Designing a minibinder against a putative pre-16S rRNA nuclease

The target is a putative pre-16S rRNA nuclease from Eubacteriales, possibly a single domain of it: MDIIMAVDFGDARTGLAVSDSAGMMAHGAGCIEGLGFKKMAAAVAEAAKSREVSLIVVGNPINMNGTEGPRSQKCRDFAAMVGELSGIPVEMQDERLTTVSAHRFLSDSGVSGKDHKKHVDELSATLILEAYMEKRKSQG

The starting binder is: MRERILRRLRRILRRVRGHPFEAYVIEKLIEGAENEPLEPEQLRFIVRVLRYLAYSLRHENPRAAREIRELIRYIKREIRRLEQ

A model of the two together, with the target as the first chain:
């Protein structure tokens, strides 16, 4: 039984999603905000351990042309720290079609307020996890 | 296919007016379905968003969640048909 956690890392907020124990369905698991880089990594590591997560997947915001920029490197650094702090394996998930589309999909005005941003980040993490799980199934 | 997806989304939207974020997401799905080609990749994106919504509403609006799950099943059948 594998519980997978997906992470949409951002400087201000980090969205979380988890799978069920069978690895079949993904759902949002909240959003963490107001922490610096190291404290955010520690909070994510603790959330993964408390949920008995066996694999962490961090979104990788690769440029549309396939190159990695500073944002992608920061996400890799974040993933490495979470792996170190949690002792849980970490993989990167290409976000080009999921996260960019989700943020553009919801970036226009709509429900105002801070709850909107939290829900967008949580949805983004859910989309990362769904994409990872779909890829894993097609390879298996 | 498009018209059925839109009709189902509009029905779900009416049921979730009391849930501001979920209603907003459905409105955006409707906009996308009206204005973009509904190829399998776009349909998969819609399914992923719908799964999030069904889970989000599972306790607070179980009727809407059920209708969303029914729409997901329909869209997944259409994806299989298109990719045969």
């Amino acid at each position: 039984m594998d519980i997978i956690m997906a992470v949409d890392f951002g400087d201000a907020r980090t969205g979380l999603a988890v799978s069920d124990s069978a690895g079949m369905m993904a759902h949002g698991a909240g959003c963490i905000e107001g922490l610096g880089f190291k404290k955010m990594a520690a909070a994510v590591a603790e959330a993964a351990k408390s949920r008995e997560v066996s694999l962490i997947v961090v979104g990788n915001p690769i440029n549309m042309n396939g190159t990695e920029g500073p944002r992608s490197q920061k996400c890799r650094d974040f993933a490495a720290m979470v792996g170190e702090l949690s002792g849980i394996p970490v993989e990167m998930q290409d976000e080009r079609l999921t996260t960019v589309s989700a943020h553009r999909f919801l970036s226009d005005s709509g429900v105002s307020g801070k709850d909107h941003k939290k829900h967008v980040d949580e949805l983004s993490a859910t989309l990362i996890l769904e994409a990872y799980m779909e890829k894993r199934k097609s390879q298996g | 296919m498009r018209e059925r997806i839109l009709r189902r989304l509009r029905r779900i939207l009416r049921r979730v007016r009391g849930h501001p974020f979920e209603a907003y997401v459905i409105e955006k799905l409707i906009e996308g379905a009206e204005n973009e080609p509904l190829e399998p990749e776009q349909l998969r994106f819609i399914v992923r968003v719908l799964r999030y919504l069904a889970y989000s509403l599972r306790h607070e609006n179980p009727r809407a969640a059920r209708e969303i799950r029914e729409l997901i099943r329909y869209i997944k059948r259409e994806i299989r048909r298109l990719e045969q």

Every structure and outcome here is a computed prediction, with no binding measurements behind it.

With the starting binder as the reference, what comes of swapping its tyrosine 24 to glycine, phenylalanine 45 to alanine, tyrosine 52 to phenylalanine and tyrosine 55 to arginine? On the target, Tyr24 hydrogen-bonds to the Leu106 backbone, Phe45 meets Phe105, Tyr52 hydrogen-bonds to Glu122 and Tyr55 touches His27.

Prediction: The variant is computed to be strongly unfavorable, with no reliable placement on the target. Stripping aromatic rings from both binding helices probably removes too much packing surface.

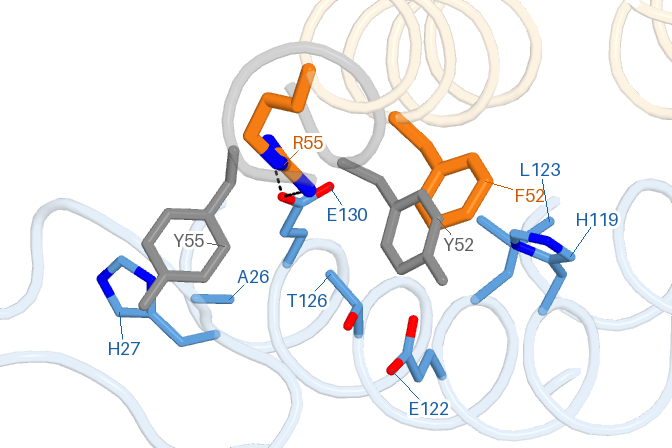
Tyrosine 52 to phenylalanine and tyrosine 55 to arginine near target His27, Glu122 and Thr126, with old side chains gray, new ones orange and the target blue. These views use one predicted model apiece and draw its polar contacts as dashes; the discussion ignores those that don't recur across predictions.

How does the binder fare with phenylalanine 21 to leucine, lysine 28 to proline, arginine 51 to leucine and tyrosine 55 to arginine? Phe21 rests on target Leu106, His119 and Val120, while Lys28 pairs with target Asp108 and Arg51 with target Glu130 and Glu134.

Prediction: This set is computed to be very unfavorable, and its docking is uncertain. The salt-bridging charges disappear, and proline may also distort the second helix.

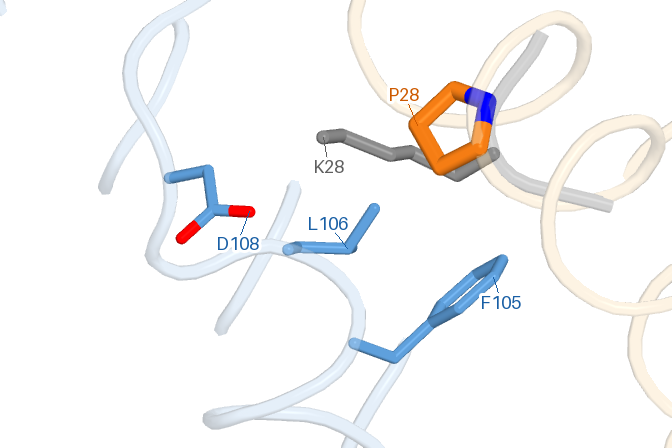
Lysine 28 to proline, overlaid on the reference pose beside target Phe105, Leu106 and Asp108.

What about glutamine 42 to asparagine with arginine 48 to tyrosine? The binder's Gln42 has no lasting contact, whereas Arg48 lies against target Leu127 and Glu130 and forms a salt bridge with Glu134.

Prediction: The pair is computed to be strongly unfavorable, leaving no dependable binding mode. This reference may rely on the salt bridge, which tyrosine cannot make.

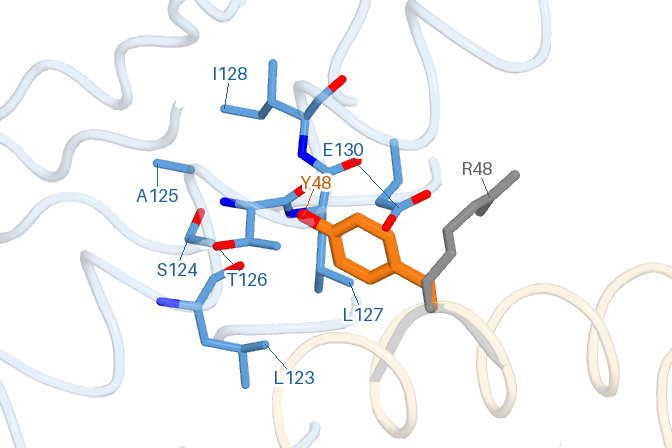
Arginine 48 to tyrosine, overlaid on the reference pose near target Leu127 and Glu130.

What follows from tyrosine 24 to aspartate, valine 49 to tyrosine and tyrosine 55 to phenylalanine? Tyr24 covers target Leu106, Gly110 and Val111, Val49 grazes target Phe105 and Leu127, and Tyr55 meets target His27.

Prediction: The effect is computed to be heavily unfavorable, and the model cannot place the binder with confidence. A short, charged aspartate is probably a poor partner for that largely nonpolar patch.

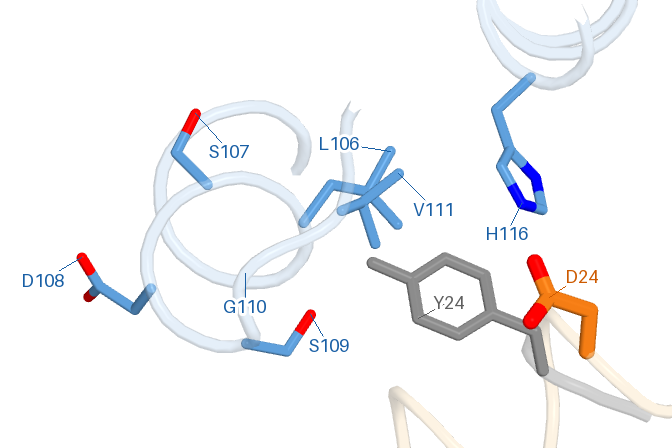
Tyrosine 24 to aspartate near target Leu106, Gly110 and Val111.

And glutamate 41 to glutamine, valine 49 to tyrosine and tyrosine 52 to phenylalanine? Glu41 only brushes target Leu97, Val49 brushes target Phe105 and Leu127, and Tyr52 contacts target Glu122, Leu123 and Thr126.

Prediction: These swaps are computed to be very unfavorable, again without a trustworthy pose. Tyrosine may be too bulky at 49, or the hydroxyl at 52 may be missed.

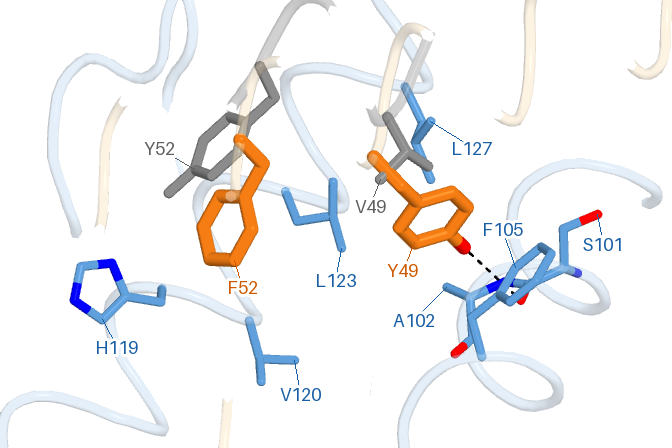
Valine 49 to tyrosine and tyrosine 52 to phenylalanine near target Phe105, Leu123 and Leu127.

What is the effect of phenylalanine 21 to glutamine with tyrosine 24 to asparagine? Between them, these binder rings cover target Leu106, Gly110, Val111, His119 and Val120.

Prediction: The variant is computed to be strongly unfavorable and finds no convincing position. Polar amides likely bury this surface less well than aromatic rings do.

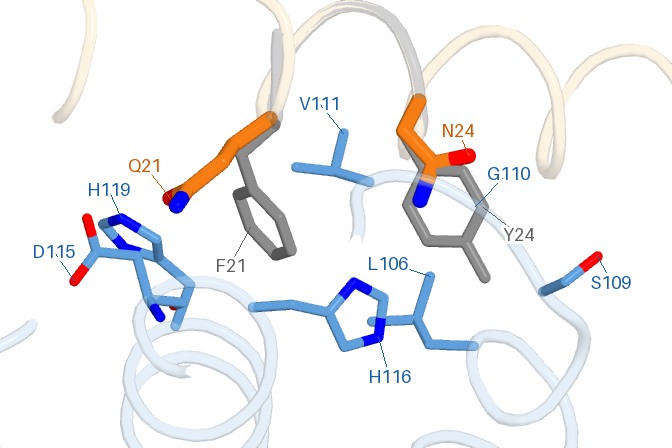
Phenylalanine 21 to glutamine and tyrosine 24 to asparagine, overlaid on the reference pose near target Leu106, Val111 and His119.

What happens with tyrosine 24 to glutamine, lysine 28 to proline, tyrosine 55 to arginine and lysine 76 to glutamate? Tyr24 and Lys28 both lean on target Leu106, Tyr55 touches target His27, and Lys76 makes no regular contact.

Prediction: The combination is computed to be very unfavorable, with the binder's placement unresolved. Losing the ring at 24 and putting proline into the same helix are both plausible causes.

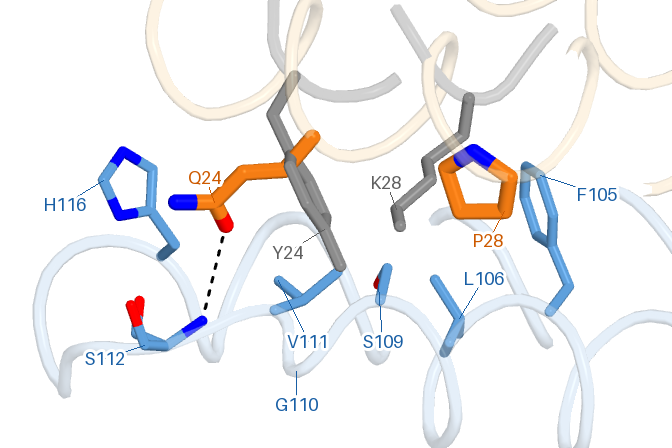
Tyrosine 24 to glutamine and lysine 28 to proline near target Phe105, Leu106 and Val111.

What comes of phenylalanine 21 to tryptophan, tyrosine 24 to tryptophan and glycine 32 to leucine? The binder's Phe21 and Tyr24 share target Leu106, and Gly32 has no steady partner.

Prediction: This variant is computed to be favorable and becomes the reference. Trp21 contacts target His116, His119, Val120 and Leu123, Trp24 meets target Leu106, Asp108 and His116, and Leu32 reaches target Val100 and Phe105. The binder's Val25 and Phe45 also gain target Leu123 and Leu127, respectively. Broader hydrophobic packing seems to outweigh the hydrogen bonds lost at 24 and 52, though no single swap can take the credit.

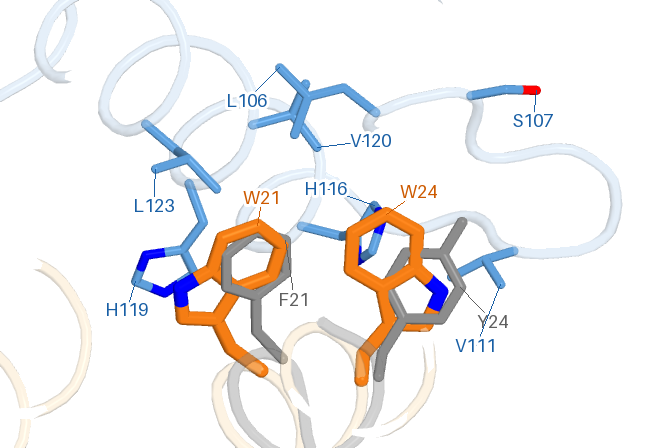
Phenylalanine 21 and tyrosine 24, each to tryptophan, near target Leu106, His116, Val120 and Leu123.

How do leucine 29 to phenylalanine and tyrosine 55 to histidine compare with that reference? Leu29 sits against target Phe105, and Tyr55 against target His27.

Prediction: They are computed to be unfavorable. Both keep their partners, and His55 adds a hydrogen bond to target His27, but the binder shifts. Its Trp21 and Val25 leave target Leu123, a loss that new contacts along the third helix apparently fail to repay.

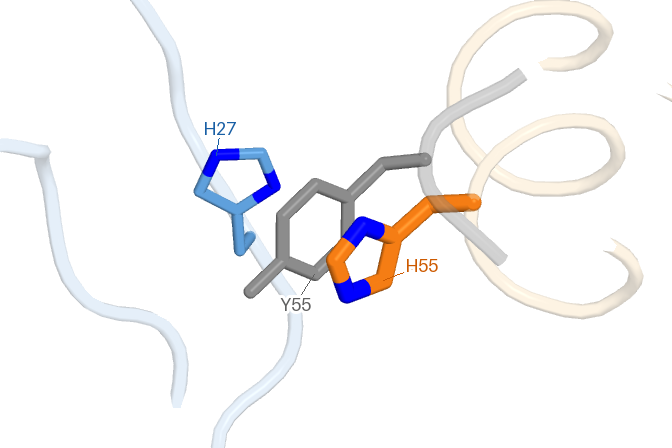
Tyrosine 55 to histidine beside target His27.

What about lysine 28 to arginine with arginine 51 to lysine? In this reference, Lys28 rests on target Phe105 and Arg51 forms a salt bridge with target Glu130.

Prediction: The exchange is computed to be favorable, and both swaps enter the reference. Arg28 hydrogen-bonds to the backbone of target Phe105 and pairs with Asp108, while Lys51 retains the bridge to target Glu130. Arginine's reach and extra hydrogen-bond donors at 28 offer a likely explanation, although that swap is not tested alone.

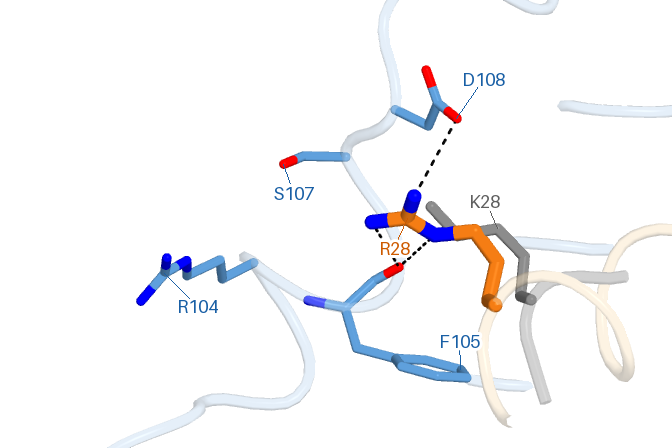
Lysine 28 to arginine near target Phe105 and Asp108.

What follows from tryptophan 21 to phenylalanine, arginine 48 to tryptophan, tyrosine 52 to phenylalanine and tyrosine 55 to arginine? On the target, Trp21 and Tyr52 both touch Leu123, Arg48 pairs with Glu134, and Tyr55 meets Met25 and His27.

Prediction: The result is computed to be strongly unfavorable, with no credible docked arrangement. Reduced packing at 21 and a bulky, uncharged residue at 48 may both contribute.

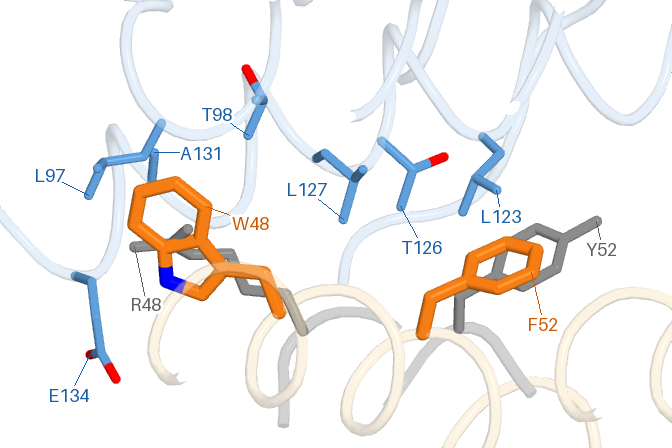
Arginine 48 to tryptophan and tyrosine 52 to phenylalanine near target Leu123, Thr126 and Glu134.

And tryptophan 21 to phenylalanine, tryptophan 24 to phenylalanine, leucine 32 to asparagine and lysine 51 to arginine? On the target, Trp21 reaches Leu123, Trp24 covers Leu106, Val111 and His116, Leu32 touches Phe105 and Lys51 pairs with Glu130.

Prediction: This set is computed to be very unfavorable. Most contacts survive and Arg51 adds a bridge to target Glu134, but Phe21 loses target Leu123 and Phe45 loses target Leu127. Less hydrophobic burial is a likely cause, though the contacts hardly explain so large a drop.

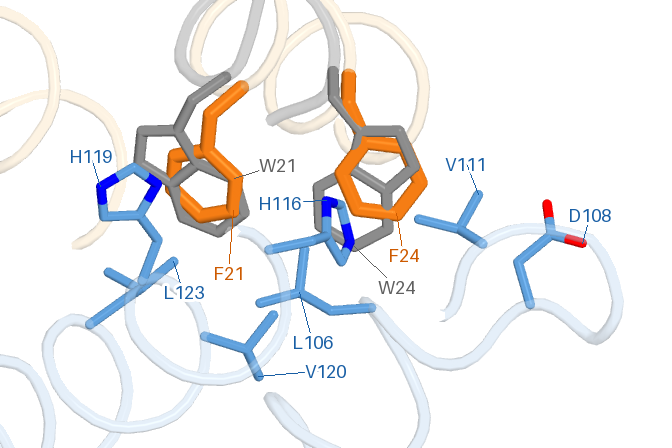
Tryptophans 21 and 24, each to phenylalanine, near target Leu106, His116 and Leu123.

How does the binder fare with tryptophan 21 to phenylalanine, arginine 28 to lysine, valine 49 to isoleucine and glutamate 60 to arginine? Trp21 touches target Leu123, Arg28 engages target Phe105 and Asp108, Val49 meets target Phe105, and Glu60 has no stable contact.

Prediction: The variant is computed to be unfavorable. Ile49 gains target Leu127, but Phe21 and Val25 lose target Leu123, and Lys28 makes neither the backbone hydrogen bond nor the salt bridge. Those losses probably dominate.

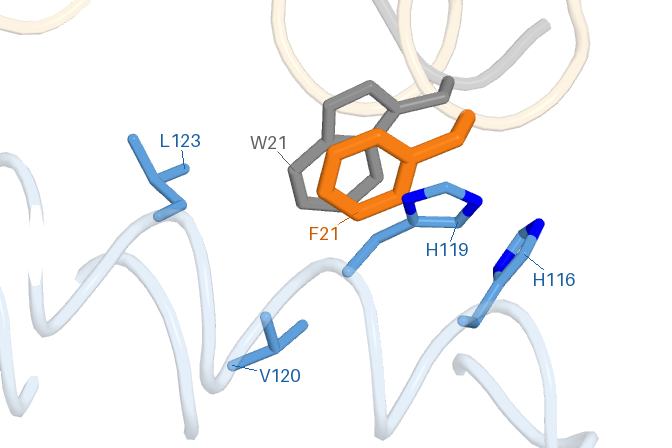
Tryptophan 21 to phenylalanine near target His116, His119, Val120 and Leu123.

What is the effect of glutamate 41 to aspartate, glutamine 42 to asparagine, arginine 48 to tyrosine and lysine 51 to arginine? On the target, Glu41 skims Leu97 and Thr98, Gln42 hydrogen-bonds to Thr99, Arg48 pairs with Glu134 and Lys51 with Glu130.

Prediction: Together they are computed to be favorable, and all four join the reference. Asp41 settles against target Thr98, Asn42 hydrogen-bonds to target Thr98 and Thr99, and Tyr48 lies on target Glu130 and Ala131. Arg51 keeps the salt bridge and adds a hydrogen bond to the target's Met24 backbone, while binder Glu36 pairs with target Arg104. The same swaps at 42 and 48 are strongly unfavorable in the starting binder, so their value appears to depend on the rest of the interface.

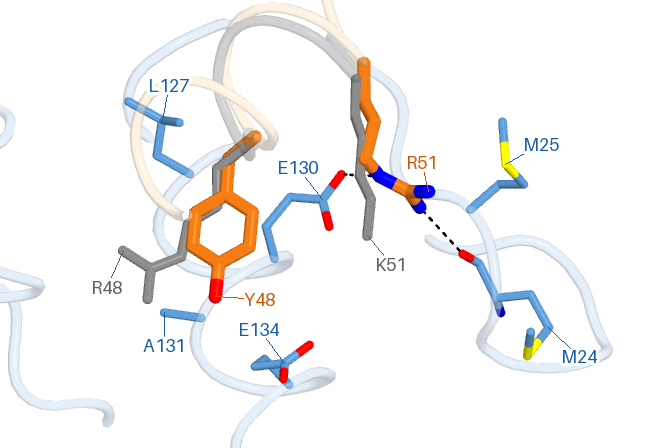
Arginine 48 to tyrosine and lysine 51 to arginine near target Met24, Glu130 and Ala131.

What happens with arginine 28 to lysine, glutamate 36 to aspartate, tyrosine 52 to lysine and tyrosine 55 to phenylalanine? On the target, Arg28 bonds to the Phe105 backbone, Glu36 pairs with Arg104, Tyr52 covers Leu123 and Thr126, and Tyr55 touches His27.

Prediction: The change is computed to be heavily unfavorable, and no pose stands out. Lysine at 52 puts a charge beside a hydrophobic side chain, and the replacements at 28 and 36 may fall short of their partners.

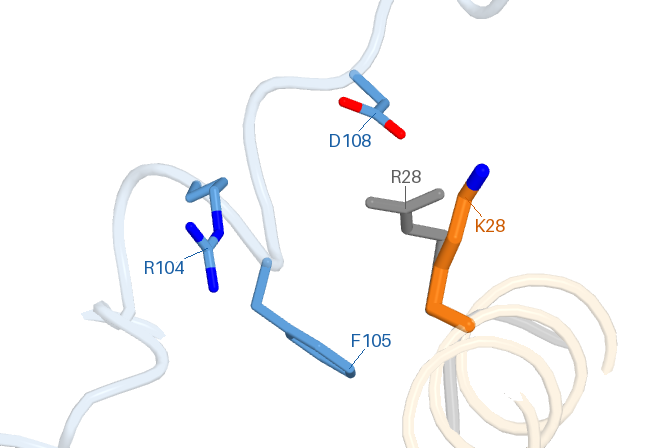
Arginine 28 to lysine, overlaid on the reference pose near target Arg104, Phe105 and Asp108.

What about tryptophan 21 to phenylalanine with tyrosine 55 to arginine? Trp21 spans target His116, His119, Val120 and Leu123, and Tyr55 rests on target His27.

Prediction: The pair is computed to be unfavorable. Arg55 touches target Met25 and His27 and hydrogen-bonds to the Ala26 backbone, so it can be accommodated. However, Phe21 again misses target Leu123 and binder Glu36 loses target Arg104, which may account for the decline.

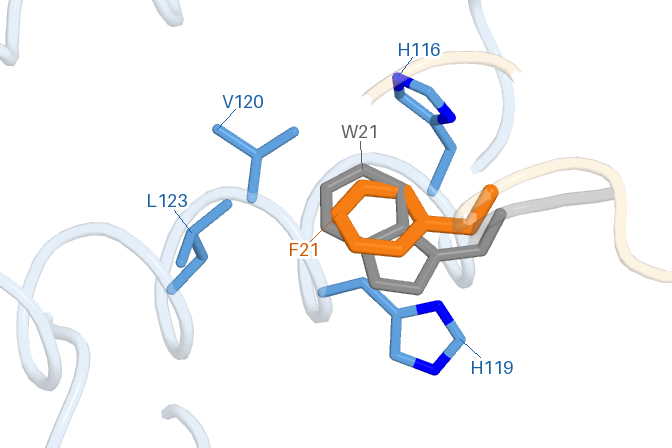
Tryptophan 21 to phenylalanine beside target His119, Val120 and Leu123.

What comes of tryptophan 21 to phenylalanine, tryptophan 24 to alanine, valine 49 to isoleucine and tyrosine 55 to arginine? The tryptophans cover the target around Leu106, His116 and Leu123, Val49 meets target Phe105, and Tyr55 meets target His27.

Prediction: This variant is computed to be strongly unfavorable, with no reliable placement. The swaps at 21, 49 and 55 each appear in variants that still dock, which points toward the missing ring at 24.

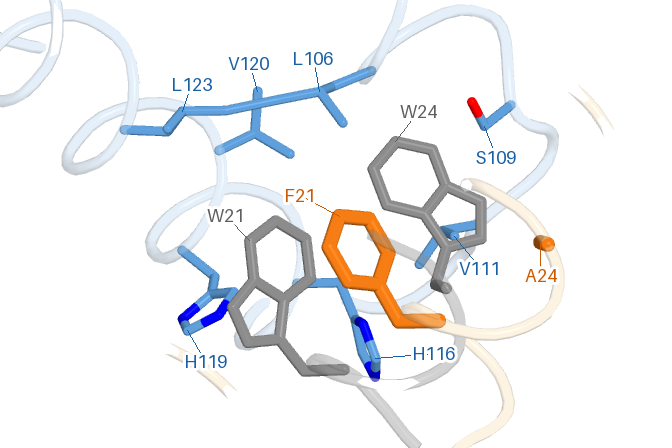
Tryptophan 21 to phenylalanine and tryptophan 24 to alanine near target Leu106, Val111, His116 and Leu123.

The best design overall carries Trp21, Trp24, Arg28, Leu32, Asp41, Asn42 and Tyr48, with position 51 back at arginine. It is computed to be far more favorable than the start and has a confidently modelled interface: MRERILRRLRRILRRVRGHPWEAWVIERLIELAENEPLEPDNLRFIVYVLRYLAYSLRHENPRAAREIRELIRYIKREIRRLEQ

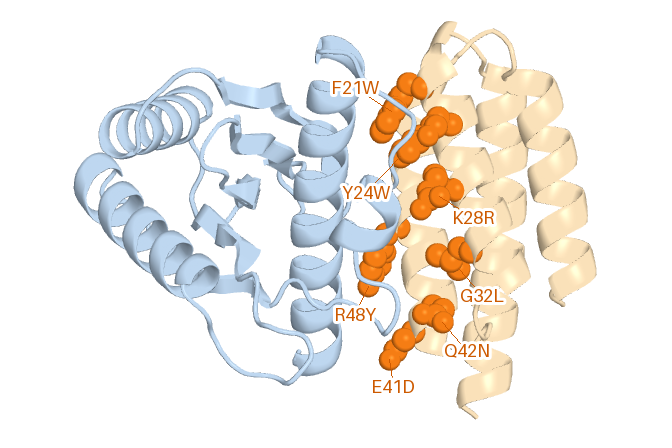
The final complex, with the target pale blue, the binder pale orange and side chains that differ from the start as orange spheres.

What does this target want from a binder? The predictions favor large aromatic side chains at binder positions 21 and 24, preferably tryptophans, covering target Leu106, Val111, His116, His119, Val120 and Leu123. Binder Leu29, Leu32, Phe45 and Val49 supply hydrophobic packing around target Phe105, with Phe45 extending to target Leu97, Ala102 and Leu127. Binder Val25 and Tyr52 meet target Leu123, and Tyr55 meets target His27.

Around this core, the predictions favor arginine at 28 for the target's Phe105 backbone, glutamate at 36 for target Arg104, and short polar residues at 41 and 42 near target Thr98 and Thr99. They also favor a positive charge at 51 for target Glu130, while tyrosine at 48 suits only the remodelled interface. They argue against small or nonaromatic polar residues at 21 and 24, proline at 28, tyrosine at 49 and replacing Tyr52 or Tyr55. Since every variant combines swaps, these preferences are inferences about each position.